The target is the CRISPR-associated endoribonuclease Cas2 from Pseudomonadota.

Target sequence: MPLNRRIPCLICYDIADPKRLARLHRKLAREAVMVQYSVYYCELTAAAIERIKEMIAGIIDPGADDVRIYTLPERFDLALIGQPANDSLPVLRRRANLRKVEDGPCP

Starting binder sequence: MELKEELEELGARVLPDDGLEIDPKAKPPFAYRKRGDIYTAVFETPDGTLFLFEFDENGKAAVYVIRAENVPVIRVNKQ

Here is the predicted structure of the unmutated complex.
Amino acid sequence: MPLNRRIPCLICYDIADPKRLARLHRKLAREAVMVQYSVYYCELTAAAIERIKEMIAGIIDPGADDVRIYTLPERFDLALIGQPANDSLPVLRRRANLRKVEDGPCP
Amino acid sequence: MELKEELEELGARVLPDDGLEIDPKAKPPFAYRKRGDIYTAVFETPDGTLFLFEFDENGKAAVYVIRAENVPVIRVNKQ
């Protein structure tokens, strides 16, 4: 497997201070696509994940803020229920297996 | 657990027309924010399912459900 393989990532955060929130938002908007407020999607190499961790760590207050990076597998199941105002499906489906709600568990 | 049951535990209900409704007084979620007239939130289950909710003040909702076993989570706030 190439060391430069891009890994699908969701970056989700709760930031207690409005100024730190705005700083993180501005930095992430350069490198990722907003799925919803405080949730970003991007595809990153392992080296880029480390760089983003350092950037986030330089902004947040670790006692007050919560930032989570979910490193998704190449194939993940995705379902959409309802009608979102911000249609993020085109971005997410590039790496996803689309599922219907009434489908049972899939092996 | 069935997806419908998981949604009901989060305060959401799948409507007969494949719509979605959420109780706006449901448990406070992770990453809860309001932008304009739209609220957004993230729920993570112990088995690693992510629910990315979007809803209005009337409870009309949509959700992206991302399911993958054993999703690694990097918590940047832990030192």
């Amino acid at each position: 497997m190439p060391l430069n393989r891009r890994i699908p990532c969701l970056i989700c955060y709760d930031i207690a201070d409005p100024k730190r929130l705005a700083r993180l938002h501005r930095k992430l908007a350069r490198e990722a696509v907003m799925v919803q407020y405080s949730v970003y999607y991007c595809e990153l190499t392992a080296a880029a994940i480390e760089r983003i961790k350092e950037m986030i760590a330089g902004i947040i207050d670790p006692g007050a803020d919560d930032v989570r990076i979910y490193t998704l597998p190449e194939r993940f199941d995705l379902a959409l229920i309802g009608q979102p105002a911000n249609d993020s499906l085109p971005v997410l489906r590039r790496r996803a297996n689309l599922r219907k709600v009434e489908d049972g568990p899939c092996p | 657990m069935e997806l419908k049951e998981e949604l009901e535990e989060l305060g959401a209900r799948v409507l007969p027309d494949d719509g979605l409704e959420i109780d706006p007084k449901a448990k406070p979620p992770f990453a809860y924010r309001k932008r304009g007239d739209i609220y957004t939130a993230v729920f993570e289950t112990p088995d690693g399912t992510l629910f990315l909710f979007e809803f209005d003040e009337n409870g009309k909702a949509a959700v992206y459900v991302i399911r993958a076993e054993n999703v690694p989570v990097i918590r940047v706030n832990k030192q």

All structures and outcomes here are computed predictions, not measurements, and real binding may differ.

## Trial 1

Q: Is binding predicted to be tighter or looser with glycine in place of the binder's Ala61 and leucine in place of its Val76?

A: Neither, really, so the starting design stays. Gly61 gains a backbone hydrogen bond with target Gln83. Leu76, in a loop, keeps valine's backbone bond to target Val67 and picks up Lys53, but loses side-chain contact with Ala57 and Ile69. Gains and losses may cancel.

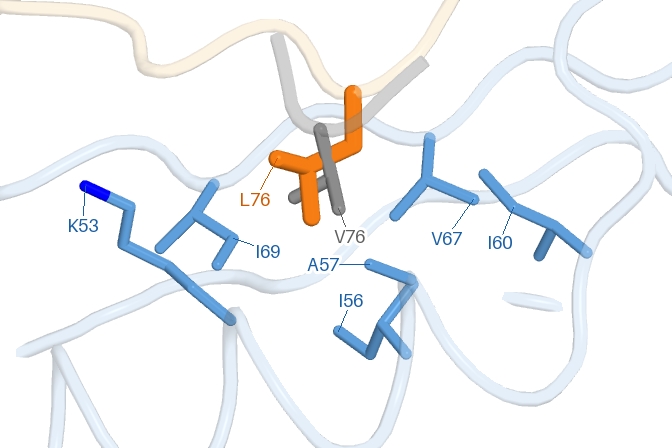
Leucine in place of Val76 near target Lys53, Ile56, Val67 and Ile69, with the old side chain gray, the new one orange and target residues blue. The close-ups each come from a single predicted structure, whose polar contacts are dashed; the discussion ignores those that don't recur across predictions.

## Trial 2

Q: Which way does predicted binding move with glutamine in place of the binder's Leu52 and methionine in place of its Phe53?

A: Sharply downward, with no reliable placement on the target. Leu52 only grazes target Val35, Gln36 and Val39, while Phe53 bonds to Gln36 through its backbone. These hydrophobic strand residues may support the binder's own fold, though their effects cannot be separated.

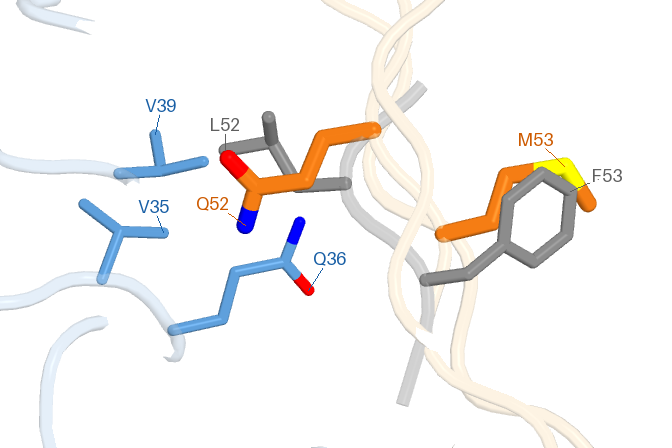
Glutamine and methionine in place of Leu52 and Phe53, near target Val35, Gln36 and Val39.

## Trial 3

Q: Does methionine in place of the binder's Ala61 make a stronger predicted binder than the best design so far?

A: No, a weaker one. Like alanine, methionine only brushes target residues 81 to 83, now adding Ala85. Meanwhile, binder Glu54 loses target Pro84, and binder Tyr64 loses target Ser88. The longer side chain may disturb its neighbors without finding a pocket.

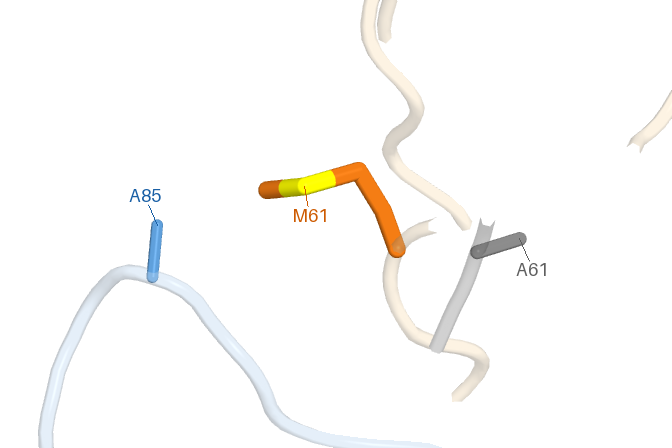
Methionine in place of Ala61, beside target Ala85.

## Trial 4

Q: What is the predicted verdict on lysine in place of the binder's Leu7 and tyrosine in place of its Phe30?

A: Detrimental. Tyr30 keeps phenylalanine's loop contacts and adds hydrogen bonds to the backbone of target Cys12, Asp66 and Arg68. However, Lys7, in the helix, gives up leucine's light touch on target Ile81, and binder Leu20 loses Ile81 too. A charge may unsettle this hydrophobic cluster, but either swap could be responsible.

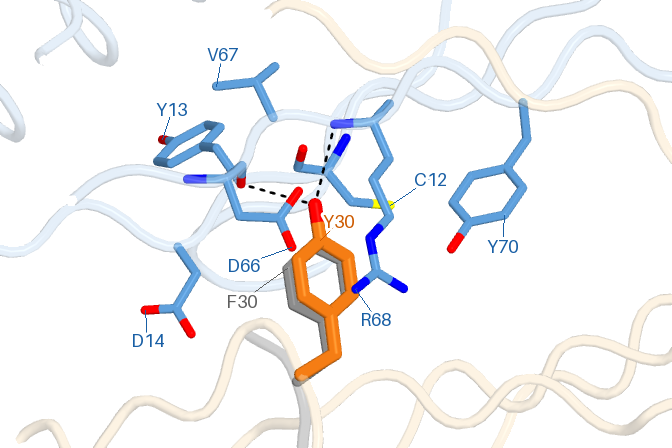
Tyrosine in place of Phe30, among target Cys12, Tyr13, Asp14, Asp66 and Arg68.

## Trial 5

Q: Should we expect tighter or looser binding with serine in place of the binder's Leu20?

A: Far looser, and the model cannot settle on a bound arrangement. Leu20 sits on a strand and rests against target Ile81. Small, polar serine probably cannot cover that greasy side chain, and may also leave a gap in the binder's core.

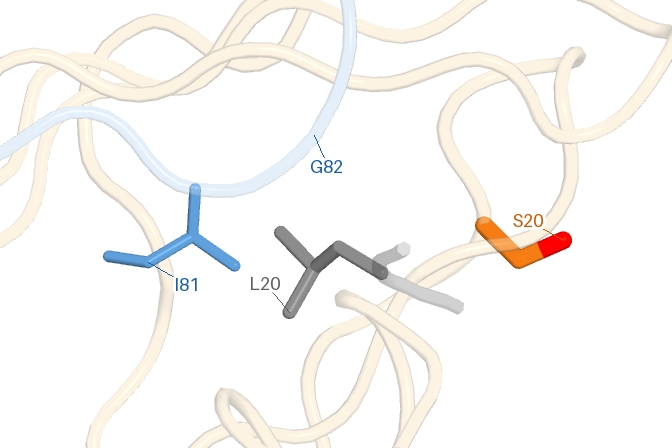
Serine in place of Leu20, overlaid on the earlier design's pose near target Ile81 and Gly82.

## Trial 6

Q: In which direction does lysine in place of the binder's Tyr64 move predicted binding?

A: Upward, and this becomes the best design so far. From its strand, tyrosine touches target Leu78, Leu80, Pro84, Ser88, Leu89 and Leu92, and bonds to the backbone of Ser88 and Leu89. Lysine rests only against target Val35 and Leu80. The lost contacts do not explain the gain; perhaps a slim, flexible chain fits more easily than a ring.

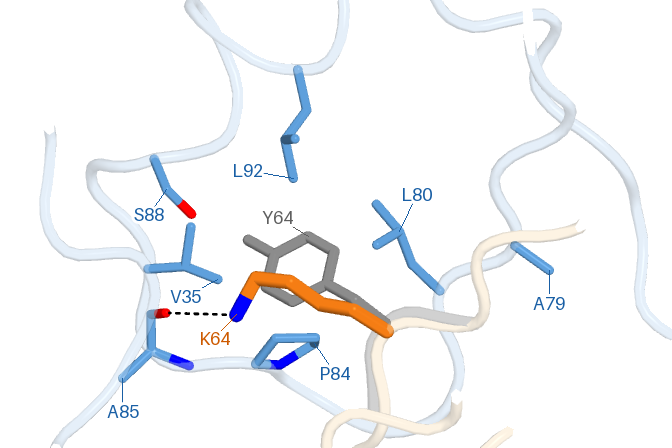
Lysine in place of Tyr64, with target Val35, Leu80, Pro84, Ser88 and Leu92.

## Trial 7

Q: Is the variant with isoleucine in place of the binder's Val65 predicted to bind more strongly than the best design so far?

A: No, more weakly. Isoleucine keeps valine's backbone hydrogen bond with target Ala79 and adds side-chain contact with it. Where two strands pair this closely, even one extra carbon may cause crowding.

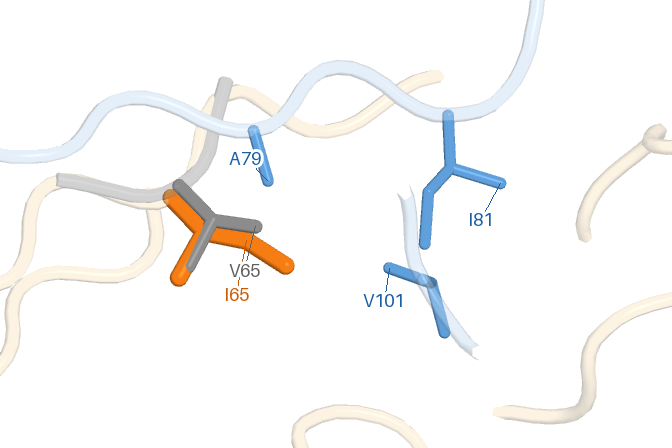
Isoleucine in place of Val65, near target Ala79, Ile81 and Val101.

## Trial 8

Q: How does the model judge tyrosine in place of the binder's Leu20 and aspartate in place of its Arg33?

A: Highly detrimental. Tyr20 still meets target Ile81, but binder Asp18 loses its backbone bond with Gly82 next door. Arg33 reaches from its strand to target Leu21 and the backbone of Ile15, whereas the shorter Asp33 contacts Tyr37 and Ser38. The ring's bulk, the reversed charge or both could be the cause.

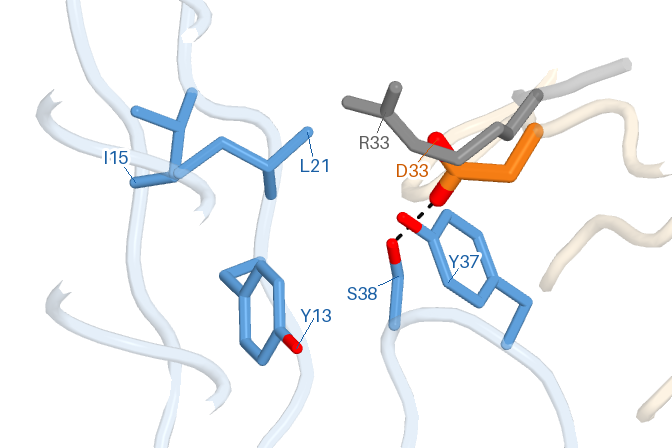
Aspartate in place of Arg33, with target Ile15, Leu21, Tyr37 and Ser38.

## Trial 9

Q: Does predicted binding tighten or loosen with phenylalanine in place of the binder's Lys64 and lysine in place of its Val65?

A: It loosens greatly. Phe64 regains much of tyrosine's hydrophobic contact, including target Leu78, Leu89 and Leu92, and Lys65 keeps the backbone bond to target Ala79. Yet binder Asp18 and Leu20 lose hold of target Gly82 and Ile81. Both swaps are suspect, since a ring at 64 and a larger residue at 65 have each fared worse before.

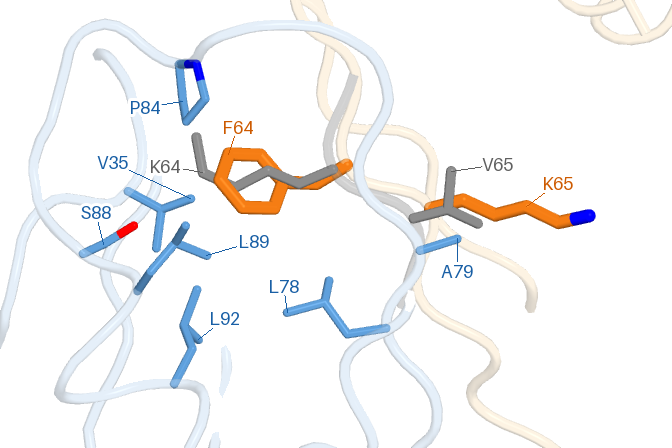
Phenylalanine and lysine in place of Lys64 and Val65, near target Leu78, Ala79, Leu89 and Leu92.

## Trial 10

Q: Where does predicted binding go with serine in place of the binder's Ala62?

A: Nowhere; it stays about flat, and alanine is kept. Both strand residues lie against the target loop at Gly82, Gln83 and Pro84. The added hydroxyl seems to fit but finds no hydrogen-bond partner on the target.

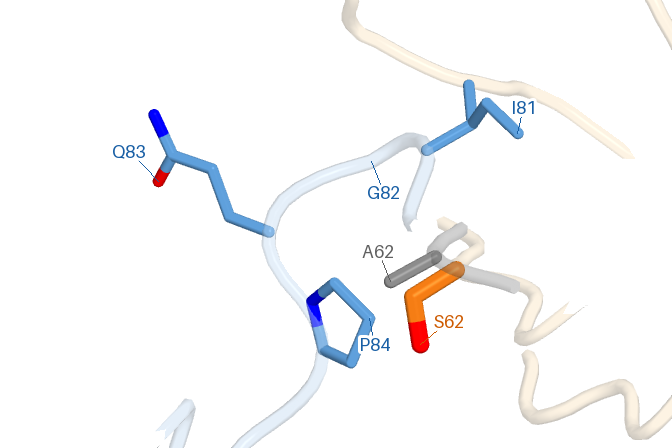
Serine in place of Ala62, beside target Gly82, Gln83 and Pro84.

## Trial 11

Q: Do arginine in place of the binder's Pro72 and leucine in place of its Val76 give a stronger predicted binder than the best design so far?

A: Yes, stronger, and both swaps are carried forward with Lys64. Arg72 keeps the backbone pairing with target Thr71. Leu76 trades target Ala57 for Lys53 while holding Ile56, Val67 and Ile69, and binder Ile74 now also rests on Ile69. Leucine may fill this hydrophobic patch better, or removing proline may relax the strand. Neither swap is tested alone.

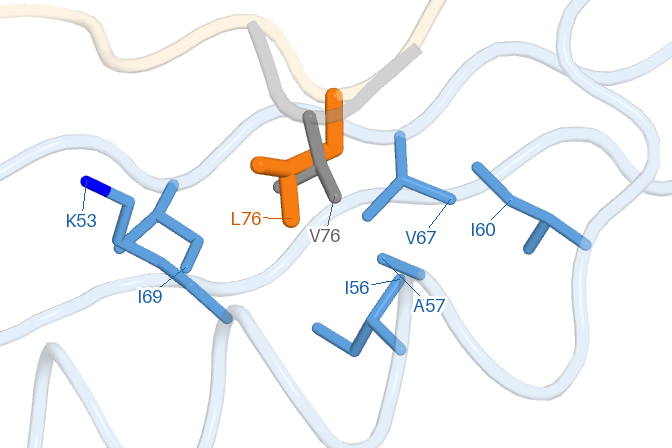
Leucine in place of Val76, among target Lys53, Ile56, Val67 and Ile69.

## Trial 12

Q: What verdict does the model give on serine in place of the binder's Arg72?

A: Neutral, so arginine stays. Both residues pair with target Thr71 through the backbone. This suggests that arginine's length and charge contribute little to the previous gain.

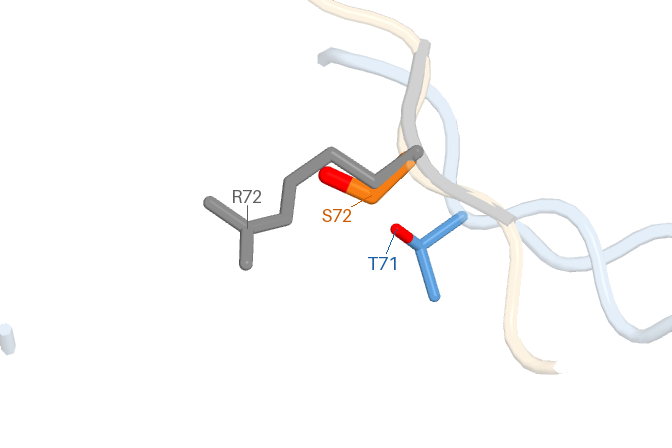
Serine in place of Arg72, opposite target Thr71.

## Trial 13

Q: Is the expected binding tighter or looser with valine in place of the binder's Ala62?

A: Much the same, and alanine remains. Valine meets the same target Gly82, Gln83 and Pro84, and a new bond from binder Asp17's backbone to Gln83 brings no clear benefit. Together with serine, this suggests that the site tolerates modest changes in size and polarity.

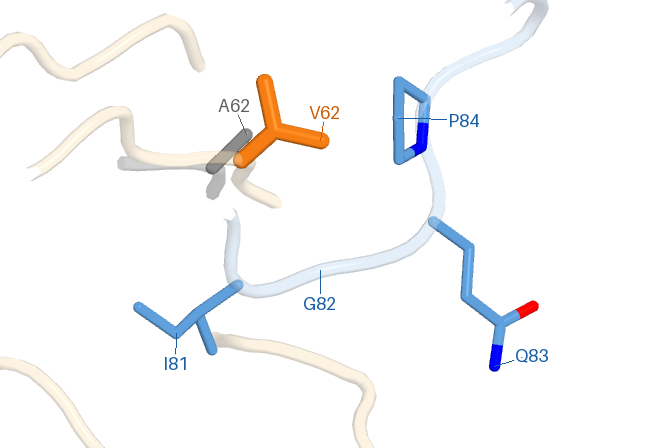
Valine in place of Ala62, against target Gly82, Gln83 and Pro84.

## Trial 14

Q: Which way does methionine in place of the binder's Val42 shift predicted binding?

A: Neither way, so valine is retained. Methionine keeps this strand position's contact with target Cys12 and extends to Tyr70. Binder Glu44, Leu50 and Val73 already lie against that ring, so more cover may add little.

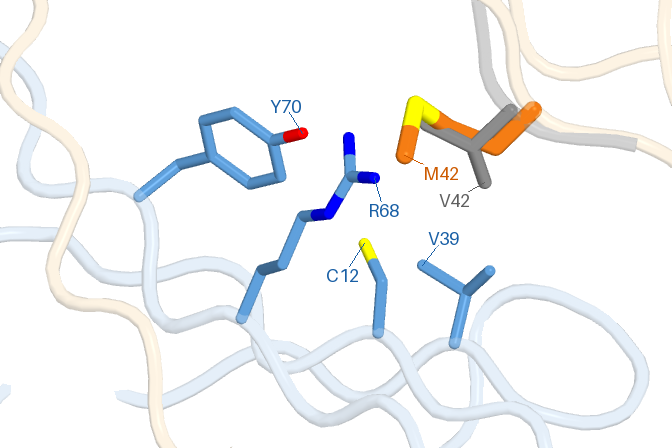
Methionine in place of Val42, near target Cys12 and Tyr70.

## Trial 15

Q: With methionine in place of the binder's Val65, is the variant predicted to outperform the best design so far?

A: No, it is far weaker. Like isoleucine, methionine preserves the backbone bond to target Ala79 and adds side-chain contact there. The contacts show no obvious loss, but the repeated pattern suggests little room beyond valine.

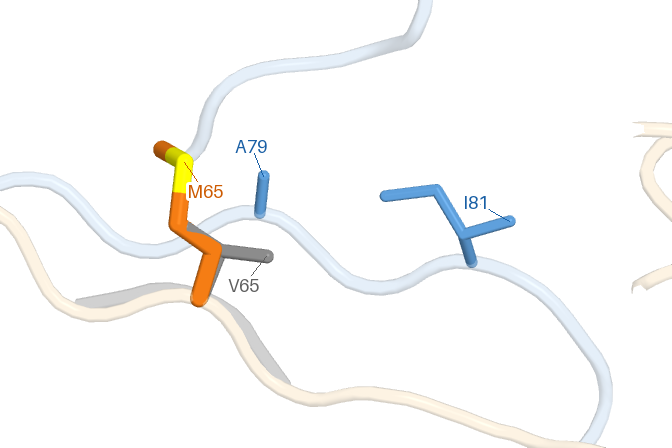
Methionine in place of Val65, beside target Ala79 and Ile81.

## Trial 16

Q: What is the computed verdict on isoleucine in place of both Phe53 and Val65 in the binder?

A: Strongly detrimental. The backbone bonds from position 53 to target Gln36 and from 65 to target Ala79 survive, and Ile65 again presses on Ala79. That swap is already unfavorable alone. Losing the ring at 53 may add to the damage, perhaps within the binder's core.

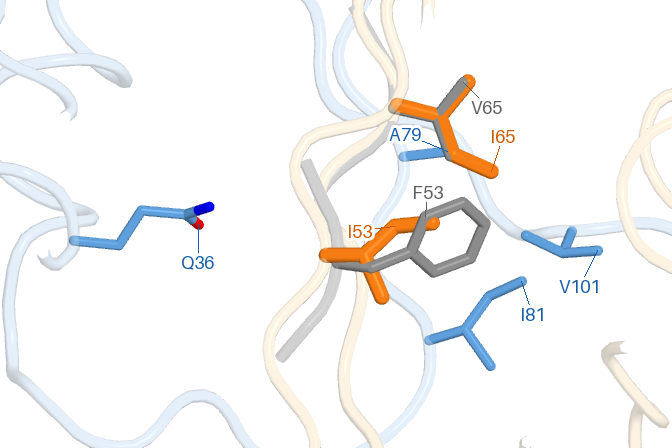
Isoleucine in place of Phe53 and Val65, near target Gln36, Ala79 and Ile81.

## Trial 17

Q: Does the model predict tighter or looser binding with lysine in place of the binder's Leu76?

A: Looser. Leucine nestles among target Lys53, Ile56, Val67 and Ile69 and pairs with Val67's backbone, while lysine holds no lasting contact. A positive charge probably suits neither the hydrophobic patch nor the neighboring Lys53.

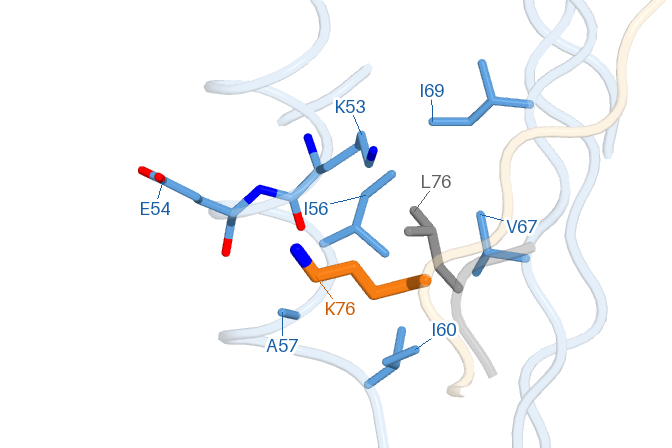
Lysine in place of Leu76, with target Lys53, Ile56, Val67 and Ile69.

## Trial 18

Q: How does predicted binding move with leucine in place of the binder's Val63?

A: Steeply downward. Both residues touch target Ile81 and pair with its backbone, so the contacts do not explain the drop. Valine's compact, branched shape favors strands and may fit this junction better.

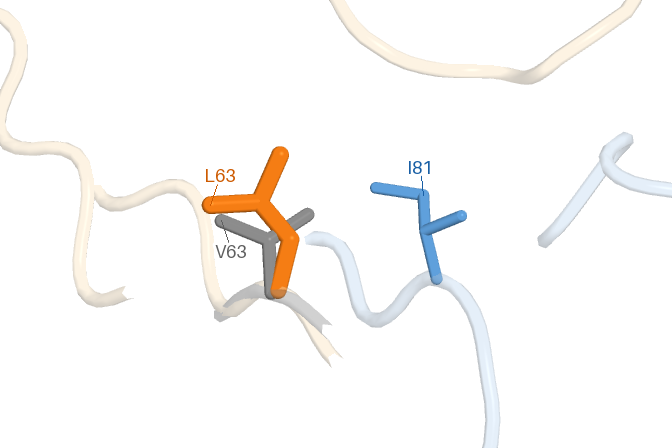
Leucine in place of Val63, beside target Ile81.

## What the target wants

The best design overall comes from trial 11, with lysine in place of Tyr64, arginine in place of Pro72 and leucine in place of Val76. Its predicted binding is far better than the starting design's, and its interface is modelled with confidence.

Final binder sequence: MELKEELEELGARVLPDDGLEIDPKAKPPFAYRKRGDIYTAVFETPDGTLFLFEFDENGKAAVKVIRAENVRVIRLNKQ

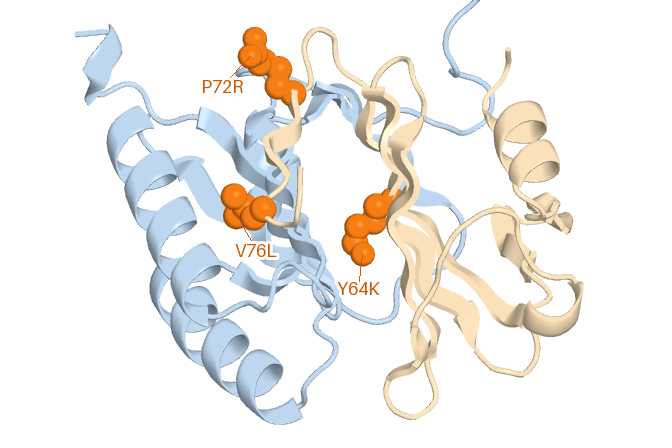
The final complex, with the target pale blue, the binder pale orange and the side chains that differ from the start as orange spheres.

The predictions favor a binder that pairs backbones with two target strands. Binder Val63, Val65 and Arg67 bond to target Ile81, Ala79 and Asp77, while binder Arg72, Ile74 and Leu76 bond to target Thr71, Ile69 and Val67.

Along the first pairing, the model prefers valine at binder positions 63 and 65, lysine over tyrosine at 64, and leucine at 20 to cover target Ile81. In the final design, Lys64 hydrogen-bonds to target Gln36 and the backbone of Val35. Along the second pairing, position 76 favors a hydrophobic side chain facing target Ile56, Val67 and Ile69. Binder positions 42, 62 and 72 tolerate the alternatives tried.

The predictions argue against larger residues at binder positions 61, 63 and 65, serine at 20 and lysine at 76. Leu7, Phe30, Arg33, Leu52 and Phe53 are safest kept, although they are changed only in pairs. Extra contacts alone are a poor guide, since several variants gain them and are still predicted to bind more weakly.